The binder covers a surface where a helix with exposed hydrophobic side chains lies beside an open strand edge, with charged residues around the rim. This surface belongs to a bacterial type II secretion system F family protein, possibly a single domain of it, and the binder is a nanobody. All structures and outcomes here are computed predictions, not laboratory measurements.

Target sequence: MPTYEYHAIRAEGDDEKSFIGGVVVAQSRKDAKEKLRGRGLKATMLRQAKGMVGLLRWFEADIR

Starting nanobody: QVQLQESGGGTVQPGGSLKLSCSAAPELLNSDVRLGWFRQAPGQEREFVAGIRWSSGSTYYADSVKGRFTISRDNAMNAVYLQMNSVKAEDTAVYYCAAIQPLGSSSDIILPIYWGQGTQVTVSS

Predicted structure:
């Protein structure tokens, strides 16, 4: 499943929006936007990111 | 206000060693935070290098650096370190400290990341 690097703002935030960046696992760019929206985040940038495989592996290993 | 600040970058010869430091704002250091190092070479995507779970000290490494790099923490100094040994030309990059605050369920992986400004490491003979 693809990994996206994102930039986002709080959907219910004011005009002084804090930049919130990170990584989301999603099937498509549209799916990534929907997942972020479900957590109150409005995506302002999405980029498929191949360099984040190690981070994903760490997160998966850590939850065991 | 600066939440993460890297230092220790510089020029190092192939086969040499260098130690990077990252100072973290105390408000980032909760029981769930993971701290890590990422790097970005010119023309490349930013990639994961190493991580440490702040609460337990457990560590994780990208395959490309296993056995050569060591991540560690200092609870008293609110700091994480990356000891880089046996460096290679391919290690030349801007190195970023990051704080990862996982969000979501096991079926939805969303990982907010707070980034430092970066520190340059150049491996040159």
């Amino acid at each position: 499943m693809p990994t996206y690097e994102y930039h986002a703002i709080r959907a219910e935030g004011d005009d002084e929006k804090s930049f919130i960046g990170g990584v989301v696992v999603a099937q498509s760019r549209k799916d990534a936007k929907e997942k972020l929206r479900g957590r109150g985040l409005k995506a302002t940038m999405l980029r498929q990111a191949k360099g984040m495989v190690g981070l994903l592996r760490w997160f998966e290993a850590d939850i065991r | 206000q600066v939440q993460l600040q890297e230092s220790g970058g510089g020029t190092v010869q192939p086969g040499g060693s260098l130690k990077l430091s990252c100072s973290a704002a105390p408000e980032l250091l909760n029981s769930d935070v993971r701290l890590g190092w990422f790097r970005q070479a010119p023309g490349q995507e930013r990639e994961f290098v190493a991580g440490i779970r702040w609460s337990s000290g457990s560590t994780y490494y990208a395959d490309s650096v296993k056995g050569r790099f060591t991540i560690s923490r200092d609870n008293a100094m609110n700091a994480v370190y990356l000891q880089m040994n046996s460096v290679k030309a391919e290690d030349t990059a801007v190195y970023y400290c990051a704080a990862i605050q996982p969000l979501g369920s096991s079926s939805d992986i969303i990982l907010p990341i707070y980034w430092g400004q970066g520190t340059q490491v150049t491996v040159s003979s």

Numbering runs sequentially along each chain, without an antibody scheme. At the start, the binder's CDR3 loop pairs backbone to backbone with target G21, V23 and V25, while its framework and other loops meet the helix bearing target L55, W58 and F59. Edits always name binder residues and are made on the working design, the best so far.

## Design 1

Would G51M/I110R improve predicted binding? Binder G51 in CDR2 grazes target W58, and I110 in CDR3 nestles among target Y6, V24, K35, L36 and R39.

Result: No, a large setback. No reliable binding pose emerges. Arginine may be repelled by target K35 and R39, or methionine may crowd the helix; the two effects cannot be separated.

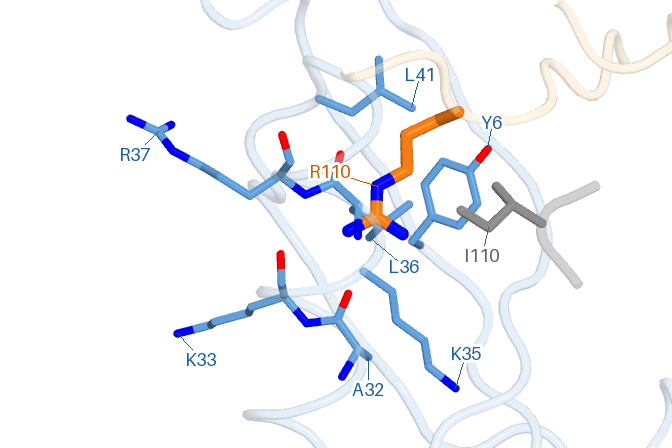
I110R laid onto the earlier design's pose near target Y6, K35 and L36, with the old side chain gray, the new one orange and target residues blue. Dashes in these pictures mark polar contacts in a single prediction; some don't hold up in repeat predictions, and the text doesn't count them.

## Design 2

Which is predicted to bind more strongly, N30D/R34Y/P102R or the working design? In CDR1, binder N30 has no lasting contact, while R34 lies against target W58 and forms a salt bridge with target D62. CDR3's P102 touches target F59.

Result: The variant appears stronger and becomes the working design. Binder Y34 meets target W58 and F59 and hydrogen-bonds to target D62. R102 reaches target F59 and I63, binder I100 also gains F59, and D30 stays free. Fuller coverage of the aromatic patch may help, though no one edit can take the credit.

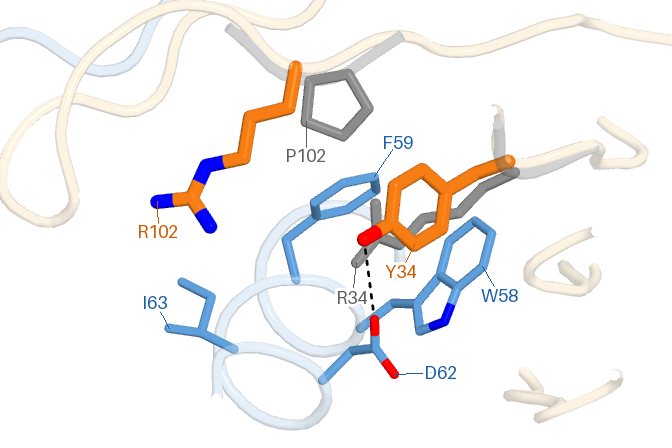
R34Y and P102R with target W58, F59, D62 and I63.

## Design 3

What is the predicted effect of Y34L/L111R/I113V? Binder Y34 contacts target W58, F59 and D62. L111 and I113 pair with the target strand, L111 also resting on target L55 and F59, and I113 on target G22.

Result: Strongly negative. The complex has no dependable pose. Forcing arginine's charge against a hydrophobic helix face is a plausible cause, but the other edits may contribute.

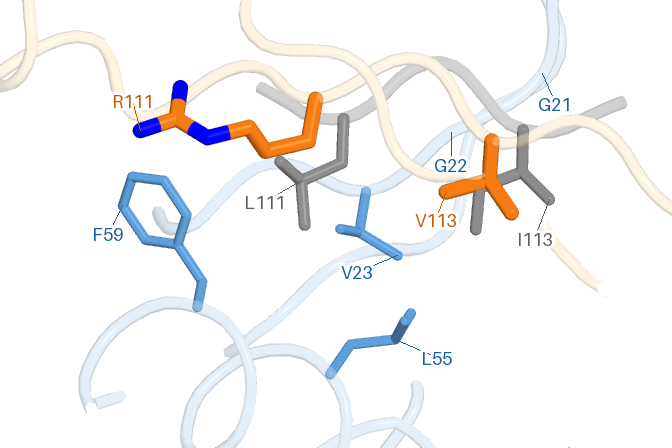
L111R and I113V with target G22, V23, L55 and F59.

## Design 4

What verdict does P112Y earn? Binder P112 sits within the paired stretch of CDR3, touching target I20.

Result: Favourable; predicted binding goes up, and the edit is kept. Tyrosine still touches target I20. Binder L111 gains a backbone hydrogen bond to target Y6, while I110 loses that residue and framework E45 loses a bond to target G51. Removing proline's rigid ring may let the strand settle better.

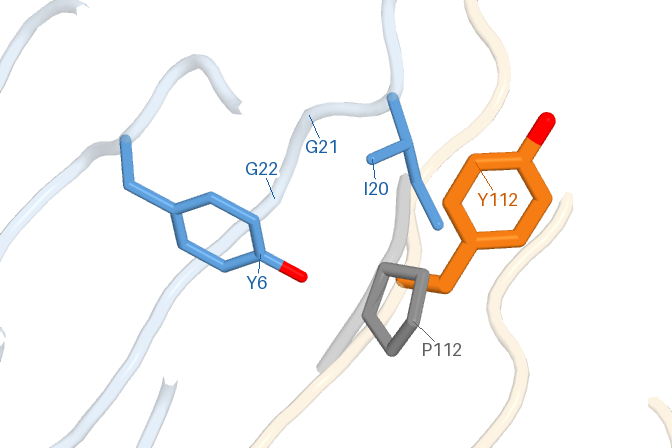
P112Y with target Y6, I20, G21 and G22.

## Design 5

Would swapping in D32K/Y112V improve predicted binding? Binder D32 in CDR1 has no persistent contact, and Y112 lies on target I20.

Result: Yes, an improvement, and both edits carry forward. V112 keeps target I20, and K32 finds no steady partner, so contacts do not explain the gain. Valine's preference for strands could matter, as could the charge reversal.

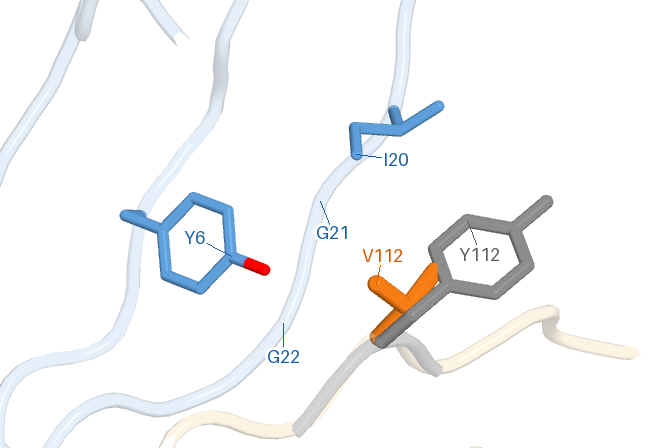
Y112V with target Y6, I20, G21 and G22.

## Design 6

How does I100Q/Y114D rank against the working design? In CDR3, binder I100 leans on target F59, while Y114 has no regular partner.

Result: The working design is predicted to bind more strongly. Q100 only brushes target L55, W58 and F59, and D114 remains unengaged. A polar amide probably suits this oily patch poorly, although losing the tyrosine could also unsettle the loop.

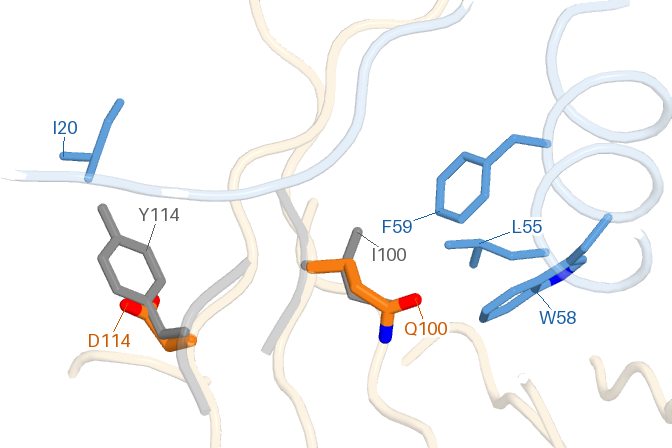
I100Q and Y114D with target I20, L55, W58 and F59.

## Design 7

What does Y34L/R53W/I109F do to predicted binding? Binder Y34 covers target W58 and F59 and, like CDR2's R53, bonds to target D62. I109 pairs with target V25 and touches target F59.

Result: The effect is strongly negative. L34 and W53 both meet target W58 and F59, but neither bonds to D62. F109 lies on target L56, F59 and E60 without the V25 pairing, and framework F48 loses its backbone bond to target G51. The added packing apparently cannot replace these anchors.

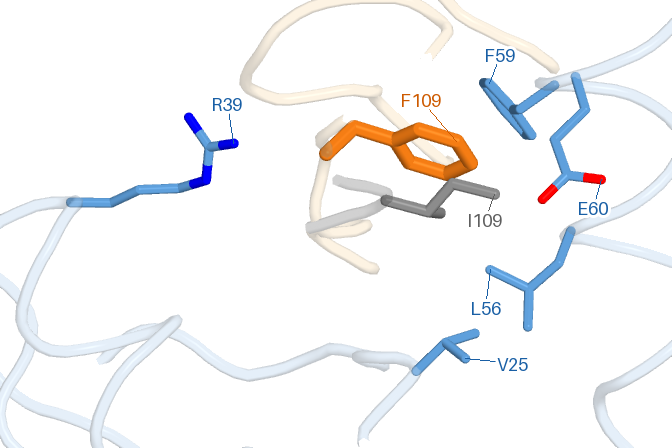
I109F with target V25, L56, F59 and E60.

## Design 8

What is the verdict on Y34R alone? Binder Y34 lies against target W58, F59 and D62, hydrogen-bonding to the last.

Result: Neutral; predicted binding is flat, so tyrosine stays. Arginine covers both aromatic rings and forms a salt bridge with target D62, though binder I109 loses target F59. Its long, flat-tipped side chain seems an adequate substitute, hinting that design 2 owed more to its other edits.

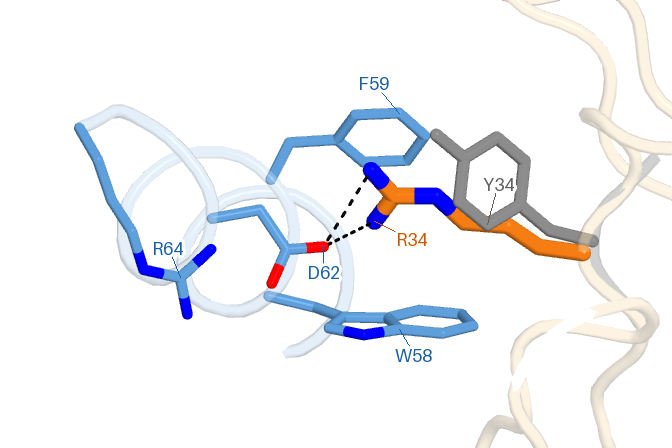
Y34R with target W58, F59, D62 and R64.

## Design 9

Would Y34P be an upgrade? The tyrosine it replaces spans target W58 and F59 and bonds to target D62.

Result: No, a predicted setback. Proline touches both rings but cannot reach target D62, and binder I109 again loses target F59. Binder R53 and Y60 gain some packing, yet a short residue that constrains the backbone probably fits this position poorly.

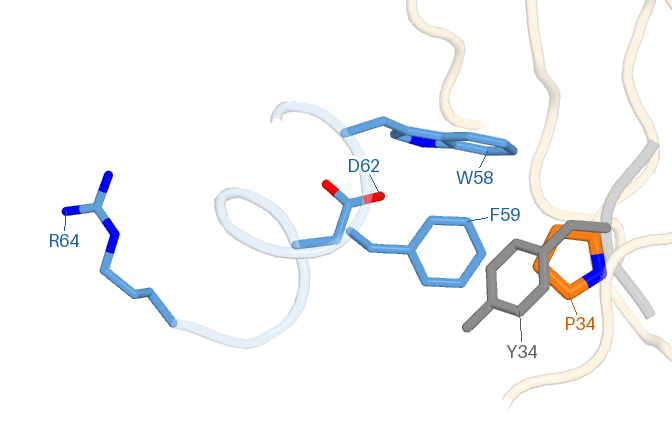
Y34P with target W58, F59, D62 and R64.

## Design 10

Which should bind more strongly, I110V or the working design? Binder I110 now rests mainly on target K35.

Result: Neither; they look equivalent in prediction, and isoleucine stays. Valine touches target R39 instead, and binder D108 gains a salt bridge to that arginine. The site seems to tolerate a slightly smaller branched side chain.

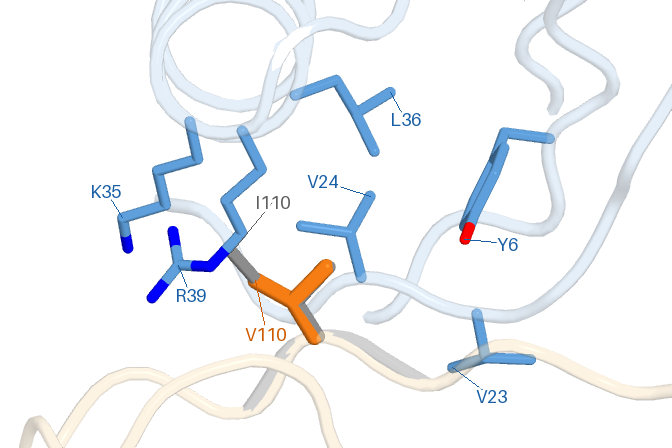
I110V with target V24, K35, L36 and R39.

## Design 11

What is the predicted effect of I113V? Binder I113 pairs with target G21 and packs against target G22 and V23.

Result: Neutral. Valine keeps the backbone bond and covers target G22, losing only V23, which appears dispensable as a contact here. The working design is unchanged.

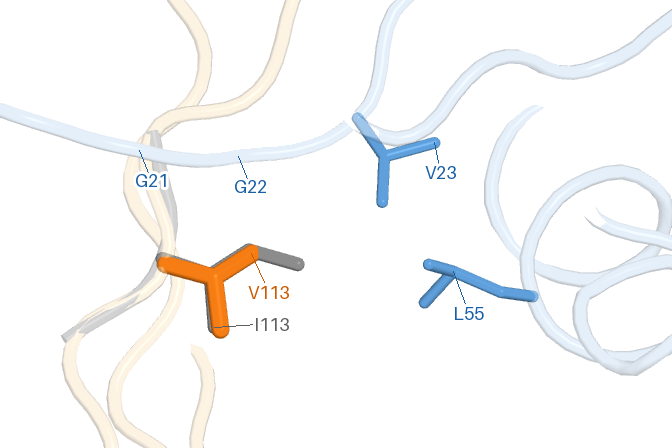
I113V with target G21, G22, V23 and L55.

## Design 12

What verdict goes to R53Q/G104H/I109Y? Binder R53 forms a salt bridge with target D62, CDR3's G104 skims target R39, and I109 contacts target V25 and F59.

Result: Unfavourable; predicted binding goes down. Q53 scarcely reaches target D62, while H104 settles against target R39. Y109 keeps the V25 pairing but trades target F59 for I63, and binder D108 loses its salt bridge to target K35. Losing both charge pairs may outweigh the new packing, including some by binder I110.

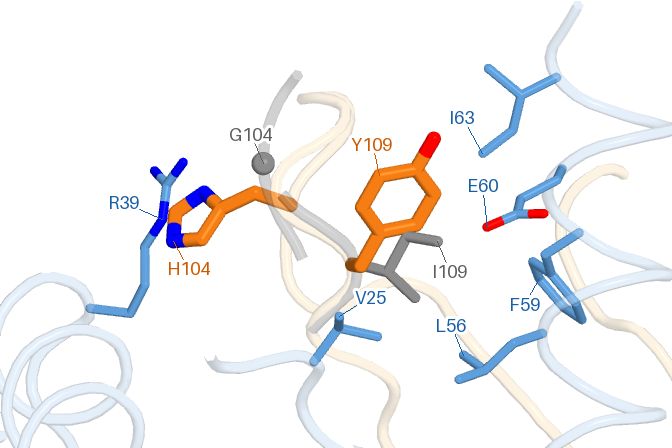
I109Y and G104H with target V25, R39, F59 and I63.

## Design 13

Would Y34F improve on the working design? Binder Y34 sets its ring against target W58 and F59 and offers a hydrogen bond to target D62.

Result: No, it is predicted to be a lateral change and is not kept. Phenylalanine touches all three residues without the hydrogen bond. Together with the arginine and proline results, this suggests that a large packing surface matters more than the hydroxyl.

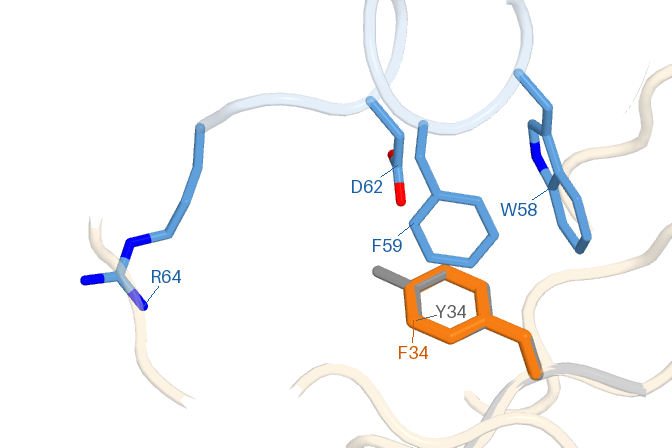
Y34F with target W58, F59, D62 and R64.

## Design 14

How does I113L rank against the working design? Binder I113 covers target G22 and V23 beside its backbone bond to target G21.

Result: Their predicted binding looks equivalent, so isoleucine remains. Leucine preserves the bond and the G22 contact but loses V23, while binder I109 picks up target E60. The exact branching of this hydrophobic side chain seems unimportant.

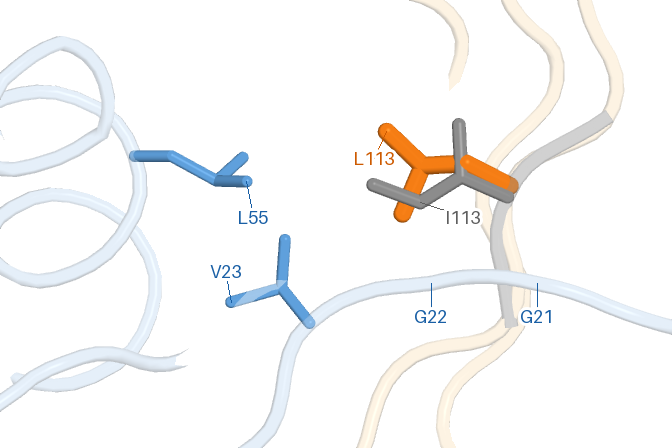
I113L with target G21, G22, V23 and L55.

## Design 15

What is the predicted effect of G51Y/I100L/L103Y? Binder G51 is just within reach of target W58, I100 touches target F59, and CDR3's L103 touches target R39.

Result: Strongly negative. Each new side chain packs against its predecessor's partner, but the pose shifts. Binder Y34 loses target W58, and framework F38 and E45 lose target M52 and K50. Tyrosine in place of glycine may wedge the surfaces apart, though it is not tested alone.

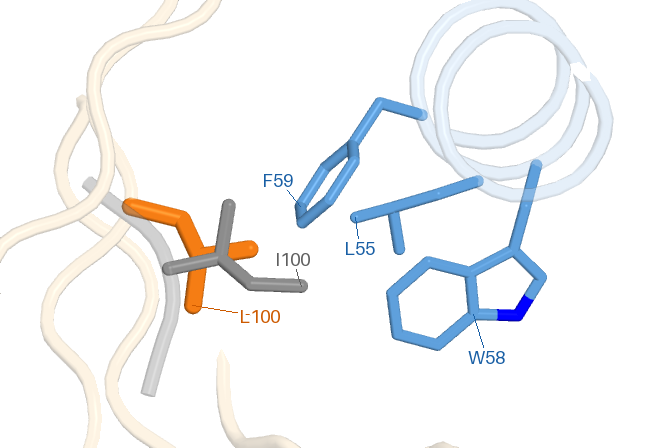
I100L with target L55, W58 and F59.

## Design 16

What is the verdict on Y60Q/I110L/V112Y? Binder Y60 in CDR2 lies along target R57 and W58, I110 touches target K35, and V112 touches target I20.

Result: Very unfavourable; predicted binding falls sharply. Q60 keeps only target W58, although L110 reaches target Y6, V24, K35 and L36, and Y112 retains target I20. The lost aromatic ring at binder position 60 is one suspect; another is reversing an edit from design 5.

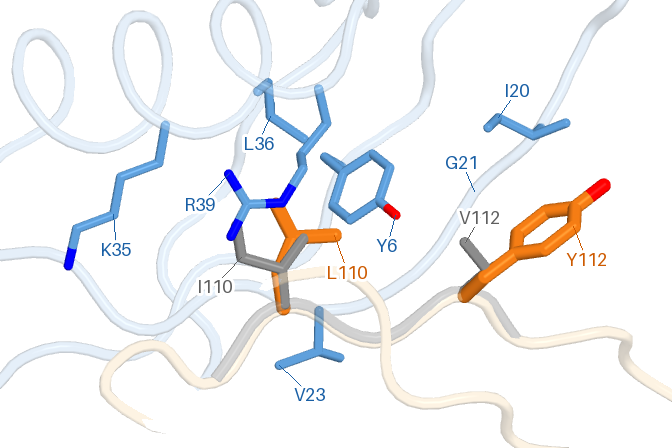
I110L and V112Y with target Y6, I20, K35 and L36.

## Design 17

Would swapping in I113S improve predicted binding? Binder I113 bonds to the backbone of target G21 and shields target G22 and V23.

Result: No, a large setback. Serine keeps the backbone bond but covers neither residue, and binder I109 loses target F59. Since valine and leucine are tolerated, the strand pairing probably needs hydrophobic cover over target G22, which has no side chain of its own.

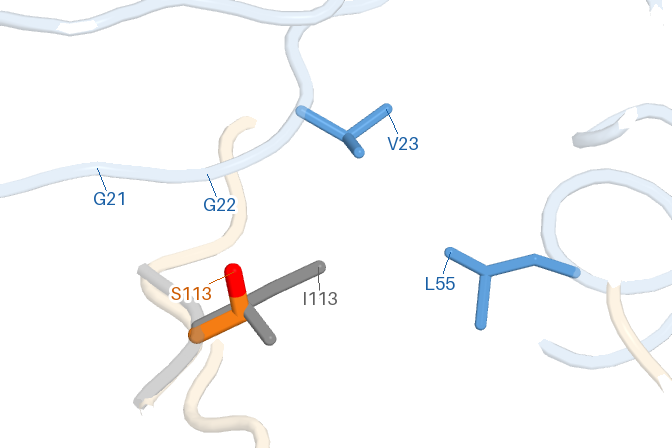
I113S with target G21, G22, V23 and L55.

## Design 18

Which is predicted to bind more strongly, Q101R/S105P or the working design? In CDR3, binder Q101 has no stable contact, and S105 only grazes target R39.

Result: Neither; they look equivalent, and the edits are dropped. R101 stays unengaged and P105 remains at the fringe of target R39, so both positions probably contribute little directly.

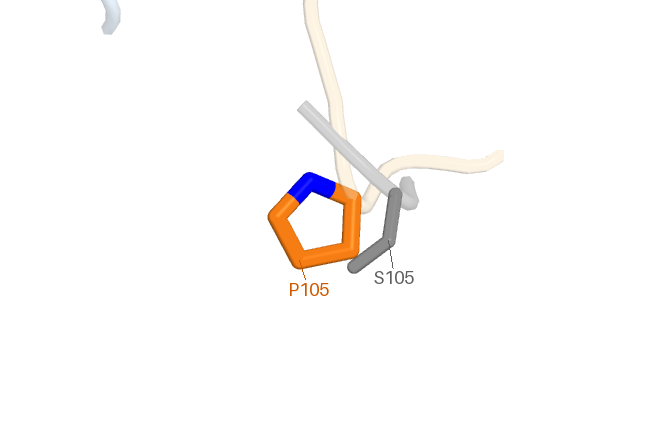
S105P, with no target residue close enough to be drawn.

## Design 19

What does G51L/Y60M/Y114W do to predicted binding? Binder G51 lightly meets target W58, Y60 lies on target R57 and W58, and Y114 has no consistent contact.

Result: The effect is strongly negative. L51 presses against target L55, W58 and F59, M60 loses target R57, and W114 finds no partner. Framework E47 also loses target G51. Crowding at binder position 51 or the missing ring at 60 could be responsible; extra contacts need not mean a better fit.

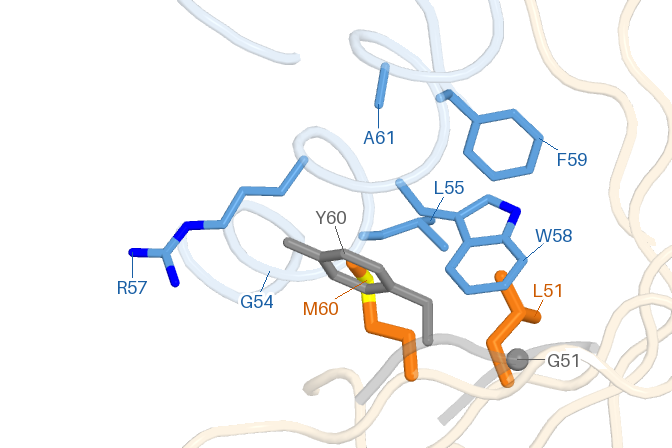
Y60M and G51L with target L55, R57, W58 and F59.

## What this target wants

The overall best is design 5, carrying N30D/D32K/R34Y/P102R/P112V. It has a confidently modelled interface and is predicted to bind far better than the starting nanobody.

Final sequence: QVQLQESGGGTVQPGGSLKLSCSAAPELLDSKVYLGWFRQAPGQEREFVAGIRWSSGSTYYADSVKGRFTISRDNAMNAVYLQMNSVKAEDTAVYYCAAIQRLGSSSDIILVIYWGQGTQVTVSS

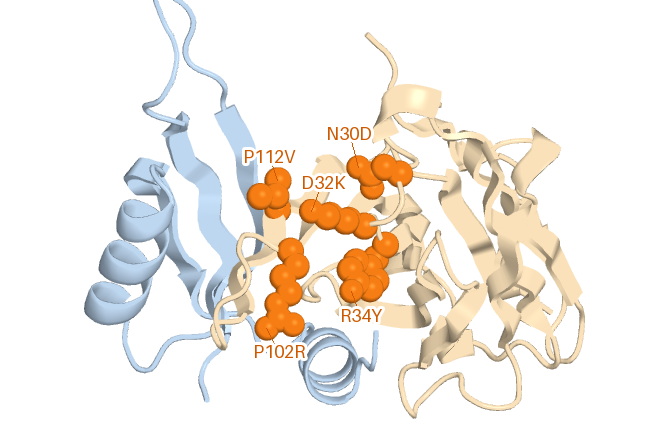
The whole final complex, with the target pale blue, the binder pale orange and side chains that differ from the start as orange spheres.

The predictions favor a CDR3 strand whose positions 109, 111 and 113 pair with target V25, V23 and G21 and carry aliphatic side chains. Single edits show that binder position 113 accepts isoleucine, valine or leucine but not serine, that 110 accepts isoleucine or valine, and that 112 does better with tyrosine than proline. Valine at 112, together with K32, does better still.

Against the target's L55, W58 and F59, the predictions favor broad hydrophobic cover from binder F38, F48, Y60, I100 and L111, with tyrosine, phenylalanine or arginine at position 34 rather than proline. Around the rim, the best model pairs binder R53 with target D62, binder D63 with target R57, and binder D108 with target K35.

Evidence from combined edits is less certain, but it argues against enlarging binder G51, replacing R53 or Y60, putting leucine at 34 or aromatic rings at 109, and placing polar or charged side chains at 100, 110 or 111.